The target is a bacterial cytochrome c from Pseudomonadota, a member of a family of heme proteins known for carrying electrons. The binding site is a mostly helical patch, with small and nonpolar side chains set among charged ones.

Target sequence: MRFVLKTVMVLGLAGFALTAGAGEKRYTASNAKWQAECSSCHIAYPPQLLPAVSWQRILGGLDRHFGTDASMEAKATEEIGAFLAANAARGKRAQRAGNQIRITETPWFRHEHDEVAPAVWKSPKVKSAANCAACHLGAESGDYSEHNVRMPR

Starting design, a 64-residue minibinder: NKIEEYQALQKQLQSVQALAQLVKQQLKSMGGKDKKATALAEKFLKILQARIKDLQQQMRDVIQ

This is the structural model for those sequences.
């Protein structure tokens, strides 16, 4: 007596490859020279927050970097410039930012933070909209996800 | 080791030259519209060009 095996076809397996692109805000790209040189006065802002042309403007104007001389040797400027260009914003974020060099003045930044009361930006615990770490608890490690946000009291 | 030093410099030179080419392409696409933005990007390009000259000199120094 021979048994007949019935094969049940299991559809299944999804290569779950769809990335959650929009809304994922973990910026893991890092470079040692960029960390050392760009985090002395503020956190090193993720390259993905500005397009490449904006970073190029910033690096060309380091002698007047928002009122401070942050000039570097040409070797460091080149290495950091290559790192920024490789990881810069793309797509709509890049197109709408144009040549803007202030992250907080970009259209996407304003849209993402339009529910923050104006007084919060001036509070002693925040002081400016550029102080990402005041609300983004993982900002120094590149974690800007919404689940790791805490509004200061 | 001079061979490893020369090869490292050559790799750096190729990287800087590629970045300088990208900046030149961006400057052409701007078409001179934003003069202040153009001037800052040109200043960055000059930094890269100075870096290229320095790397070329270092490569000459390695082989004397």
């Amino acid at each position: 007596m021979r048994f007949v095996l019935k094969t049940v076809m299991v559809l299944g397996l999804a290569g779950f490859a769809l990335t959650a692109g929009a809304g994922e805000k973990r910026y893991t790209a890092s470079n040692a020279k960029w960390q050392a040189e760009c985090s002395s006065c503020h956190i090193a802002y993720p390259p993905q927050l500005l397009p490449a042309v904006s970073w190029q403007r910033i690096l060309g104007g380091l002698d007047r970097h928002f009122g401070t001389d942050a000039s570097m040797e040409a070797k460091a400027t080149e290495e950091i410039g290559a790192f920024l260009a490789a990881n810069a914003a793309r797509g709509k974020r890049a197109q709408r930012a144009g040549n803007q060099i202030r992250i907080t003045e970009t259209p996407w930044f304003r849209h993402e933070h339009d529910e923050v009361a104006p007084a919060v930006w001036k509070s002693p615990k925040v002081k400016s909209a550029a102080n990402c770490a005041a609300c983004h608890l993982g900002a120094e490690s590149g974690d800007y996800s919404e689940h790791n946000v805490r509004m200061p009291r | 080791n001079k061979i490893e030093e020369y090869q490292a410099l050559q790799k750096q030179l190729q990287s800087v030259q590629a970045l300088a080419q990208l900046v030149k392409q961006q400057l052409k696409s701007m078409g001179g519209k934003d003069k202040k933005a153009t001037a800052l990007a040109e200043k960055f390009l000059k930094i890269l060009q100075a870096r290229i000259k320095d790397l070329q000199q270092q490569m000459r120094d390695v082989i004397q």

The site runs along two stretches of the target, A52 to R64 and A74 to A85, with N99 in a loop nearby. The binder meets it with two helices, the first contributing V16, L19, V23 and Q26, and the second contributing residues from A37 to R51. All structures and binding effects described here are computed, and none is measured. Each variant is compared with the parent sequence, meaning the best design so far.

## Variant 1: L19Q

Changing L to Q at position 19 is predicted to impair binding severely. In the parent sequence, this first-helix leucine rests against the target's G81 and A82, while the variant has no reliable bound structure. Such small residues offer a polar amide little to pair with, which probably explains the preference for leucine.

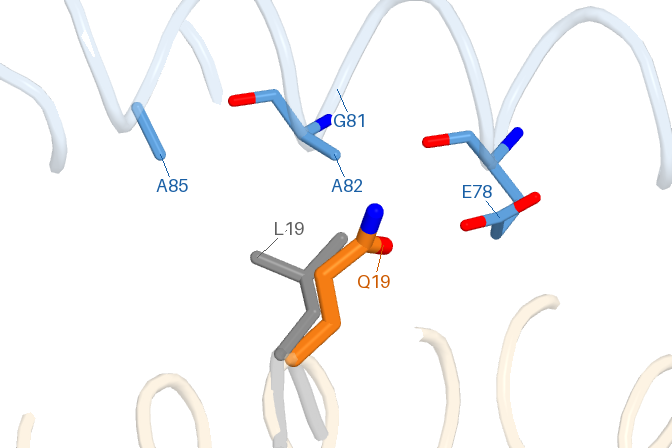
L19Q overlaid on the parent pose near target E78, G81, A82 and A85, with the old side chain in gray, the new in orange and the target's residues in blue. Each close-up shows one of several predicted models, with close polar atoms joined by dashes; the text follows the consensus of the predictions, so the two can differ.

## Variant 2: A37I, L40T, F44L

Three second-helix mutations come together: A to I at position 37, L to T at 40 and F to L at 44. Predicted affinity decreases sharply, and the model cannot place the binder with confidence. Originally A37 and L40 touch the target's R57, and F44 covers its Q56, L59 and T77. Losing the aromatic ring could be costly, but the three effects cannot be separated.

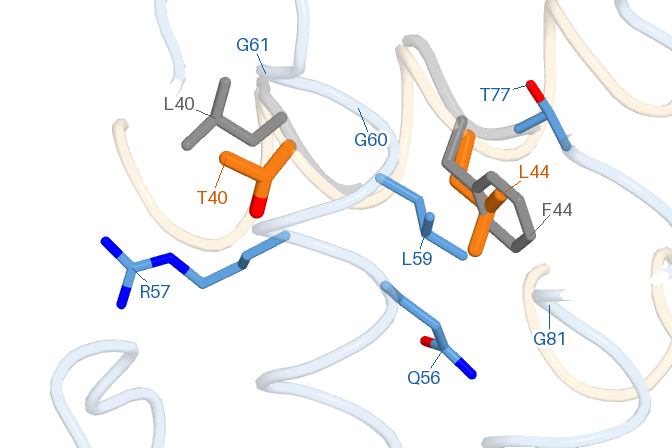
F44L and L40T overlaid on the parent pose near target Q56, R57, L59 and T77.

## Variant 3: L40D

With L to D at position 40, the modelled interaction gets much stronger. Leucine only leans against the target's R57. Aspartate keeps that contact and adds salt bridges to R57 and R64, so the likely benefit is a polar, negative partner for these arginines. Farther along, the binder's R51 gains a salt bridge to target E78 and no longer sits charge to charge with K75. This variant becomes the parent sequence.

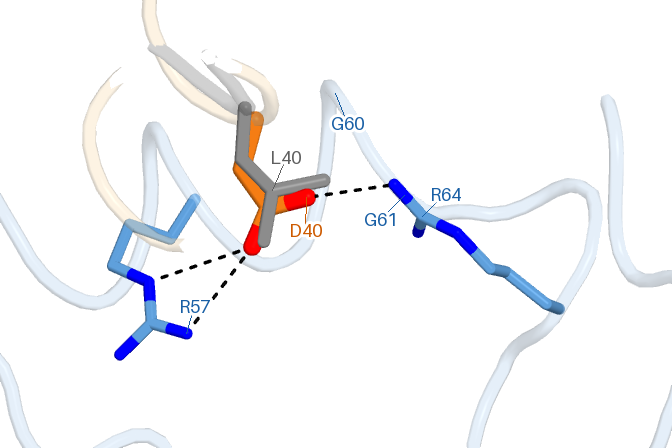
L40D beside target R57, G60, G61 and R64.

## Variant 4: L22F, D34L, R51E

Combining L to F at position 22, D to L at 34 and R to E at 51 gives a large predicted loss. No dependable pose remains. The binder's L22 and D34 only graze the target in the parent, whereas R51 pairs with target E78. A negative charge there could repel E78, although this variant does not isolate it.

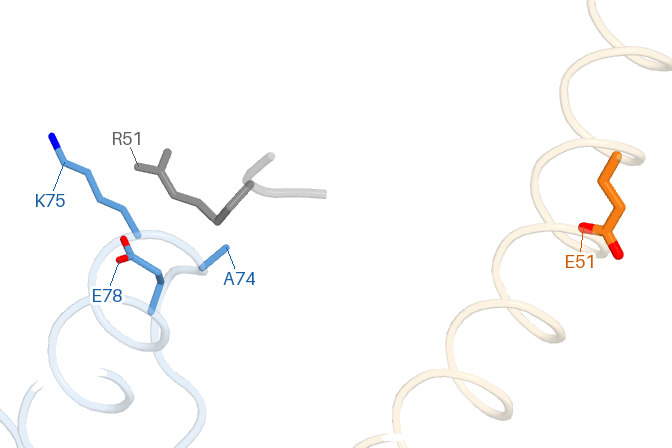
R51E overlaid on the parent pose near target A74, K75 and E78.

## Variant 5: K36E

Switching K to E at position 36 leaves predicted affinity about the same. The second-helix lysine sits near the target's similarly charged R64, and glutamate instead forms a salt bridge with R57. The improved charge match brings no clear benefit, perhaps because the binder's D40 already engages R57. The parent sequence stays.

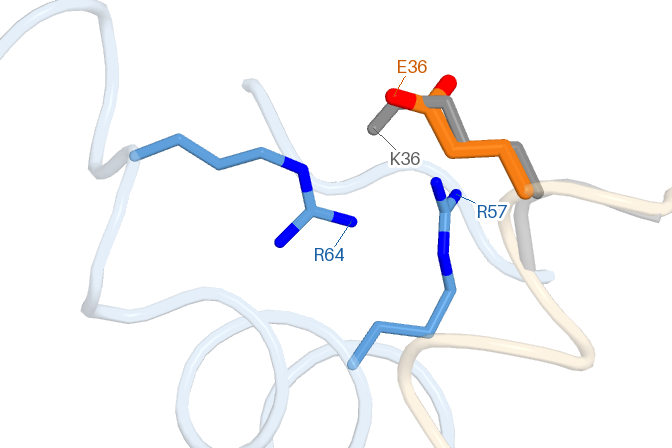
K36E beside target R57 and R64.

## Variant 6: F44R

After F to R at position 44, the binder is far less likely to bind, by the model. The phenylalanine ring lies across the target's Q56, L59 and T77, and with arginine there is no trustworthy complex. This uncharged surface seems poorly suited to a flexible side chain whose charge needs water or an acidic partner.

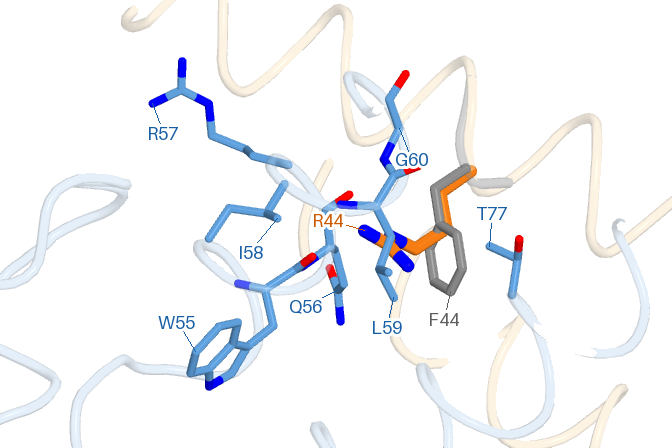
F44R overlaid on the parent pose near target Q56, L59, G60 and T77.

## Variant 7: R51I

Replacing R with I at position 51 is predicted to impair binding. Isoleucine still touches the target's A74 and E78, but loses the contact with K75 and the salt bridge to E78. Nonpolar contact apparently makes up for only part of what the long, positive arginine supplies.

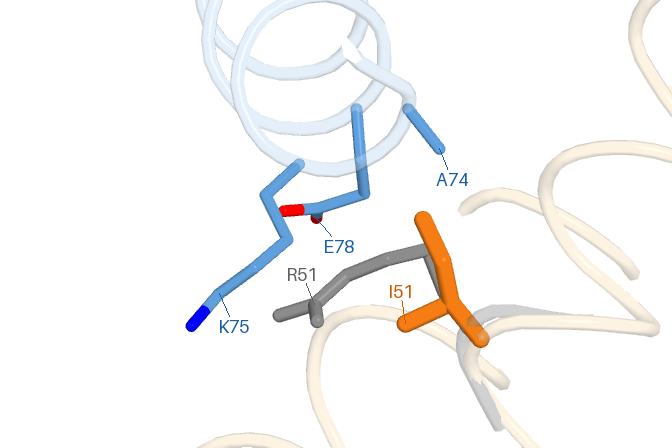
R51I beside target A74, K75 and E78.

## Variant 8: Q21E, K36E, D40Q

This variant changes Q to E at position 21, K to E at 36 and D to Q at 40, with little net effect on predicted affinity. Binder position 21 has no lasting target contact either way, and E36 only brushes target R57. Q40 gives up the salt bridges but hydrogen bonds to R57 and touches G60. A neutral polar partner may therefore serve at 40, at least in this combination. None of these mutations is kept.

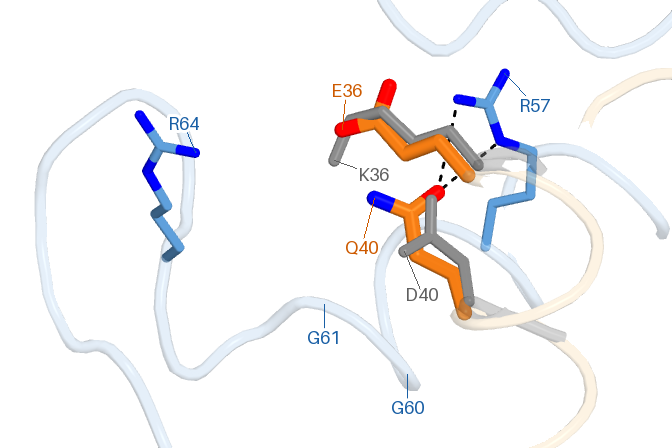
D40Q and K36E beside target R57, G60, G61 and R64.

## Variant 9: L22D

With L to D at position 22, the modelled interaction is essentially unchanged. The first-helix leucine skims the target's A52, Q56 and A85, while aspartate makes no consistent contact. The binder's L19 also loses touch with target G81. Position 22 appears peripheral, and the parent sequence keeps its leucine.

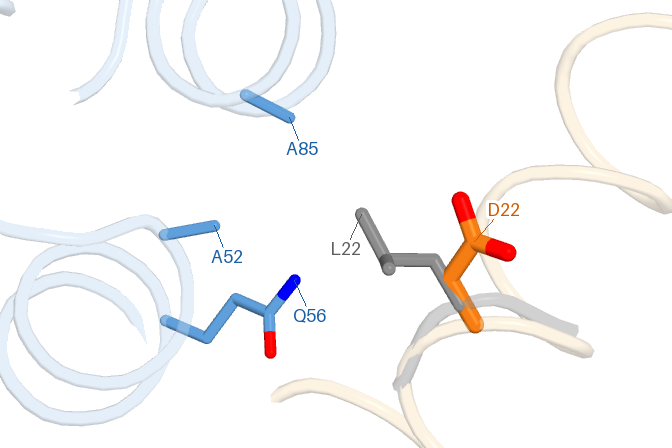
L22D beside target A52, Q56 and A85.

## Variant 10: D34E, A37Q, R51A

Mutating D to E at position 34, A to Q at 37 and R to A at 51 makes the modelled interaction much weaker. The binder's placement becomes uncertain. Alanine cannot reproduce the salt bridge to target E78, a plausible contributor, but the changes near target N99 and R57 may also matter.

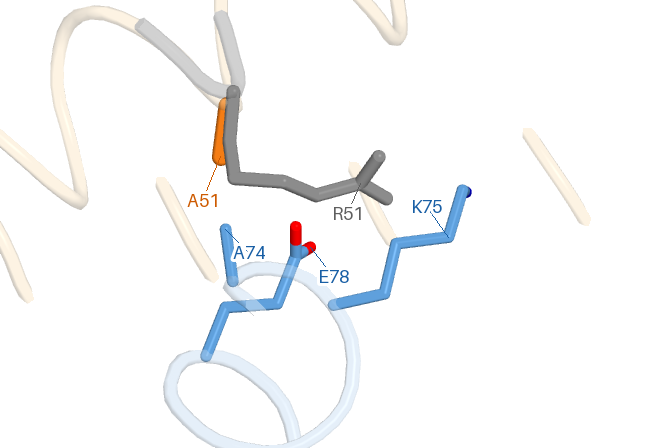
R51A with target A74, K75 and E78.

## Variant 11: R51D

On its own, R to D at position 51 brings a steep predicted loss, with no convincing bound arrangement. Aspartate is too short to match arginine's reach across target A74 and K75, and it puts a negative charge near E78. Repulsion would explain why it fares worse than isoleucine does.

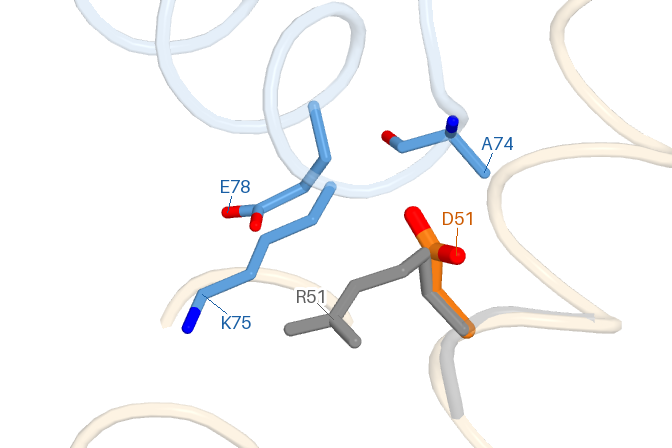
R51D overlaid on the parent pose near target A74, K75 and E78.

## Variant 12: A41L

When A changes to L at position 41, predicted affinity increases. The second-helix alanine makes no sustained contact, but leucine reaches the target's V53, Q56 and R57. It probably fills unused space against the valine and the carbon portions of the two polar side chains. The binder's loop residue D34 also gains a hydrogen bond to target N99. This is the new parent sequence.

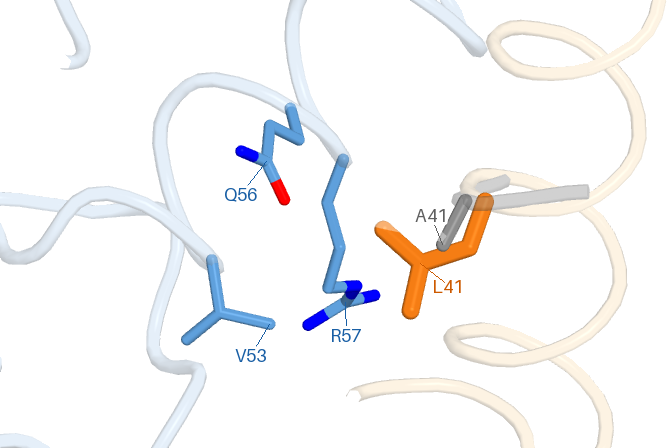
A41L beside target V53, Q56 and R57.

## Variant 13: Q12H, K36E, I47L

Together, Q to H at position 12, K to E at 36 and I to L at 47 leave predicted binding roughly level. Unlike the glutamine, H12 reaches target E78 and hydrogen bonds to it. The binder's E36 forms a salt bridge with target R57, and L47 adds E78 to the isoleucine's contacts with A74 and T77. The contacts do not explain the lack of a gain, and the parent sequence stays.

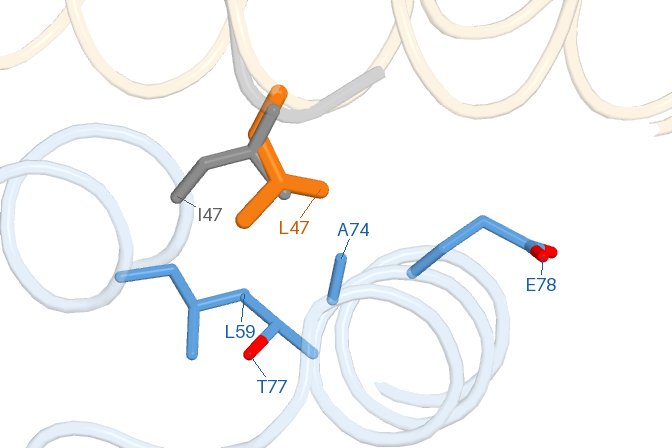
I47L beside target L59, A74, T77 and E78.

## Variant 14: I47L

Taken alone, I to L at position 47 makes no appreciable difference to predicted affinity. Both side chains sit against the target's A74 and T77, although the binder's R51 loses some close contact with E78. The two similarly sized hydrophobic residues seem interchangeable here, and isoleucine remains for now.

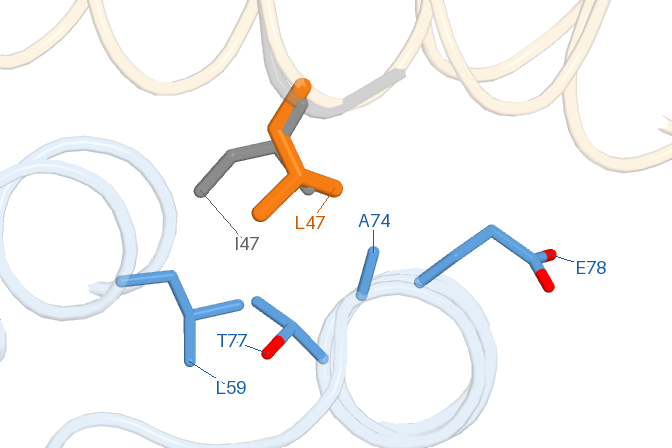
I47L near target L59, A74, T77 and E78.

## Variant 15: D40Q, L41F, R51Q

With D to Q at position 40, L to F at 41 and R to Q at 51, predicted affinity decreases greatly and no pose can be trusted. The mutations remove the charges that pair with target R57, R64 and E78, and put a bulkier ring where leucine meets V53. Since Q40 is tolerated in variant 8, suspicion leans toward the other two, but neither is isolated.

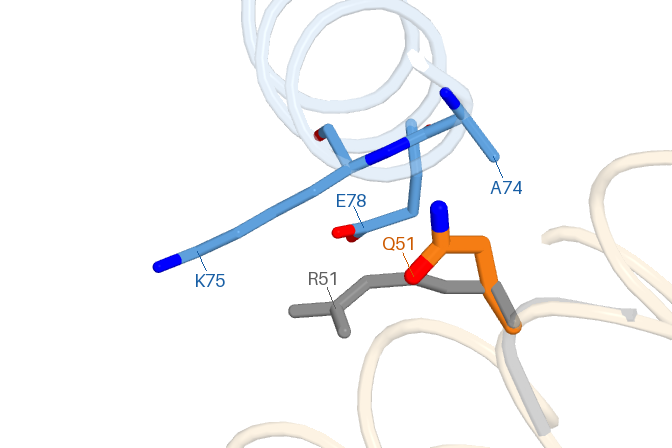
R51Q overlaid on the parent pose near target A74, K75 and E78.

## Variant 16: Q12H, Q26N, I47L

The combination of Q to H at position 12, Q to N at 26 and I to L at 47 is predicted to improve binding. H12 hydrogen bonds to target E78, and L47 keeps the contacts with A74 and T77. In the first helix, the shorter N26 still touches target V53 and adds a hydrogen bond to Q56, while the binder's D34 loses its bond to N99.

Comparison with variant 13 hints that N26 matters, but it is never tested alone, so the gain belongs to the set. All three mutations enter the parent sequence.

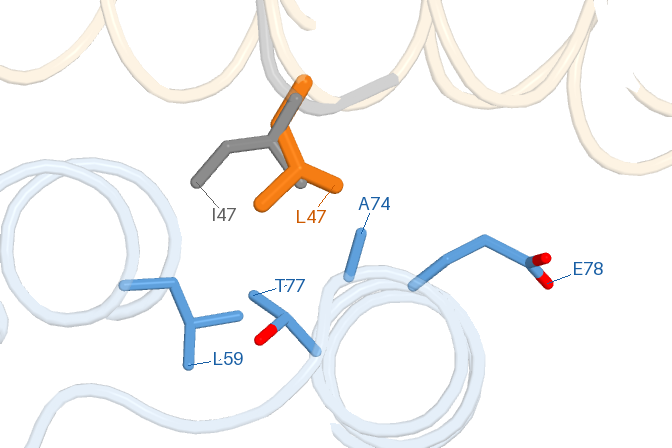
I47L alongside target L59, A74, T77 and E78.

## Variant 17: A37S

Exchanging A for S at position 37 produces neither a clear predicted gain nor a loss. Serine keeps alanine's contact with target R57 and adds hydrogen bonds to R57 and N99. These may merely replace bonds to water, and the mutation is not carried forward.

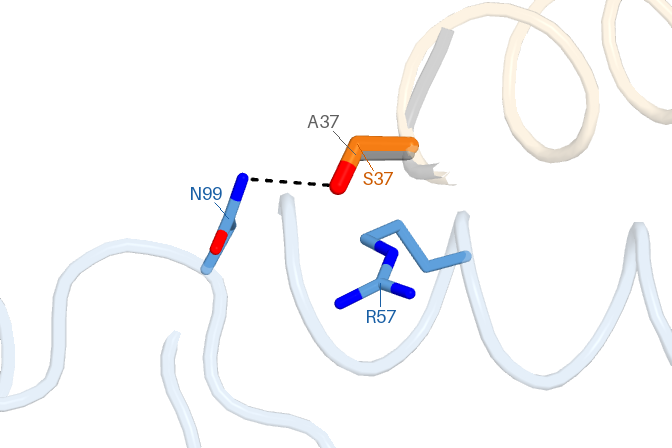
A37S beside target R57 and N99.

## Variant 18: L47S

Going from L to S at position 47 leaves the binder much less likely to bind, by the model. Leucine covers the target's A74 and T77, whereas the serine variant yields no credible complex. Given that isoleucine and leucine both serve, this spot probably needs hydrophobic bulk.

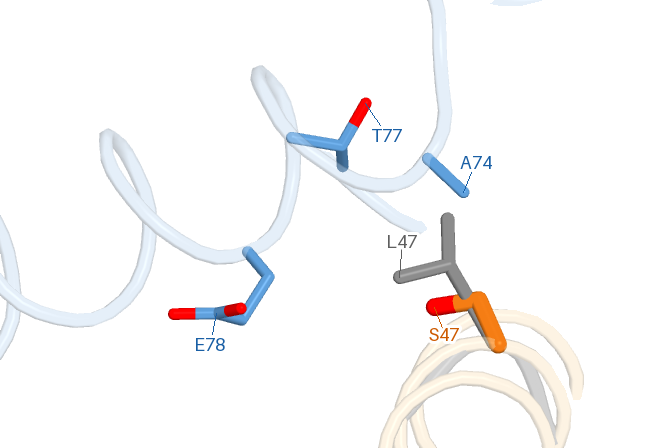
L47S overlaid on the parent pose near target A74, T77 and E78.

## Variant 19: V23T, K43S, F44M

Changing V to T at position 23, K to S at 43 and F to M at 44 is predicted to impair binding heavily. The bound structure becomes uncertain. In the parent, V23 touches target Q56, K43 forms a salt bridge with D63, and F44 spans Q56, L59 and T77. Disturbing any of these could contribute.

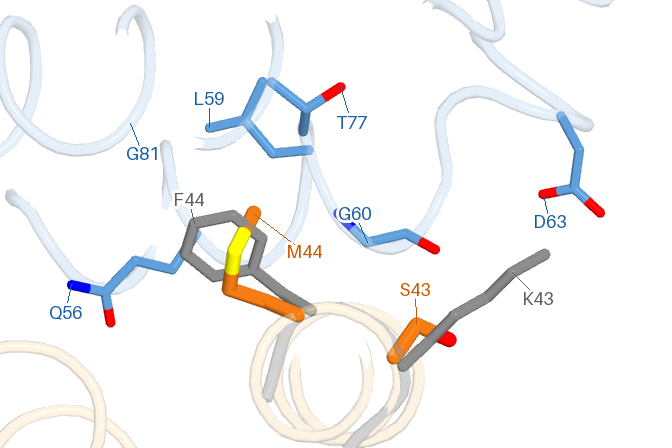
F44M and K43S overlaid on the parent pose near target Q56, L59, D63 and T77.

## What the target wants

The best design is variant 16, which carries Q12H, Q26N, L40D, A41L and I47L. Its interface is modelled with confidence, and its predicted binding is far better than the starting design's.

Final sequence: NKIEEYQALQKHLQSVQALAQLVKQNLKSMGGKDKKATADLEKFLKLLQARIKDLQQQMRDVIQ

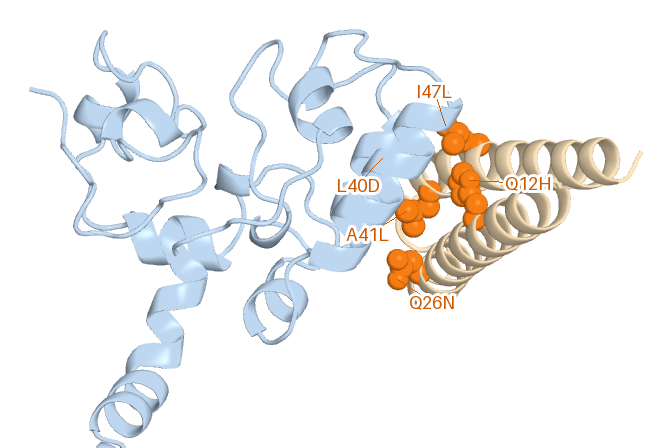
The final complex, with the target in pale blue, the binder in pale orange and side chains that differ from the start as orange spheres.

The predictions favor a hydrophobic center on the binder: leucine at 19 against target A82, leucine at 41 against V53, Q56 and R57, phenylalanine at 44 over Q56, L59 and T77, and leucine or isoleucine at 47 against A74 and T77.

Around that center, they favor complementary polar groups. Aspartate at binder position 40 suits the target's R57 and R64, though glutamine may substitute, and arginine at 51 suits E78. The binder's H12 and N26 add hydrogen bonds to target E78 and Q56, with support only as part of a combination.

The changes to avoid, by the model, are polar or charged replacements at binder positions 19, 44 and 47, and the loss of arginine at 51, especially to an acid. Positions 22, 36 and 37 accept the single mutations tried, but extra salt bridges or hydrogen bonds at 36 and 37 bring no clear predicted gain.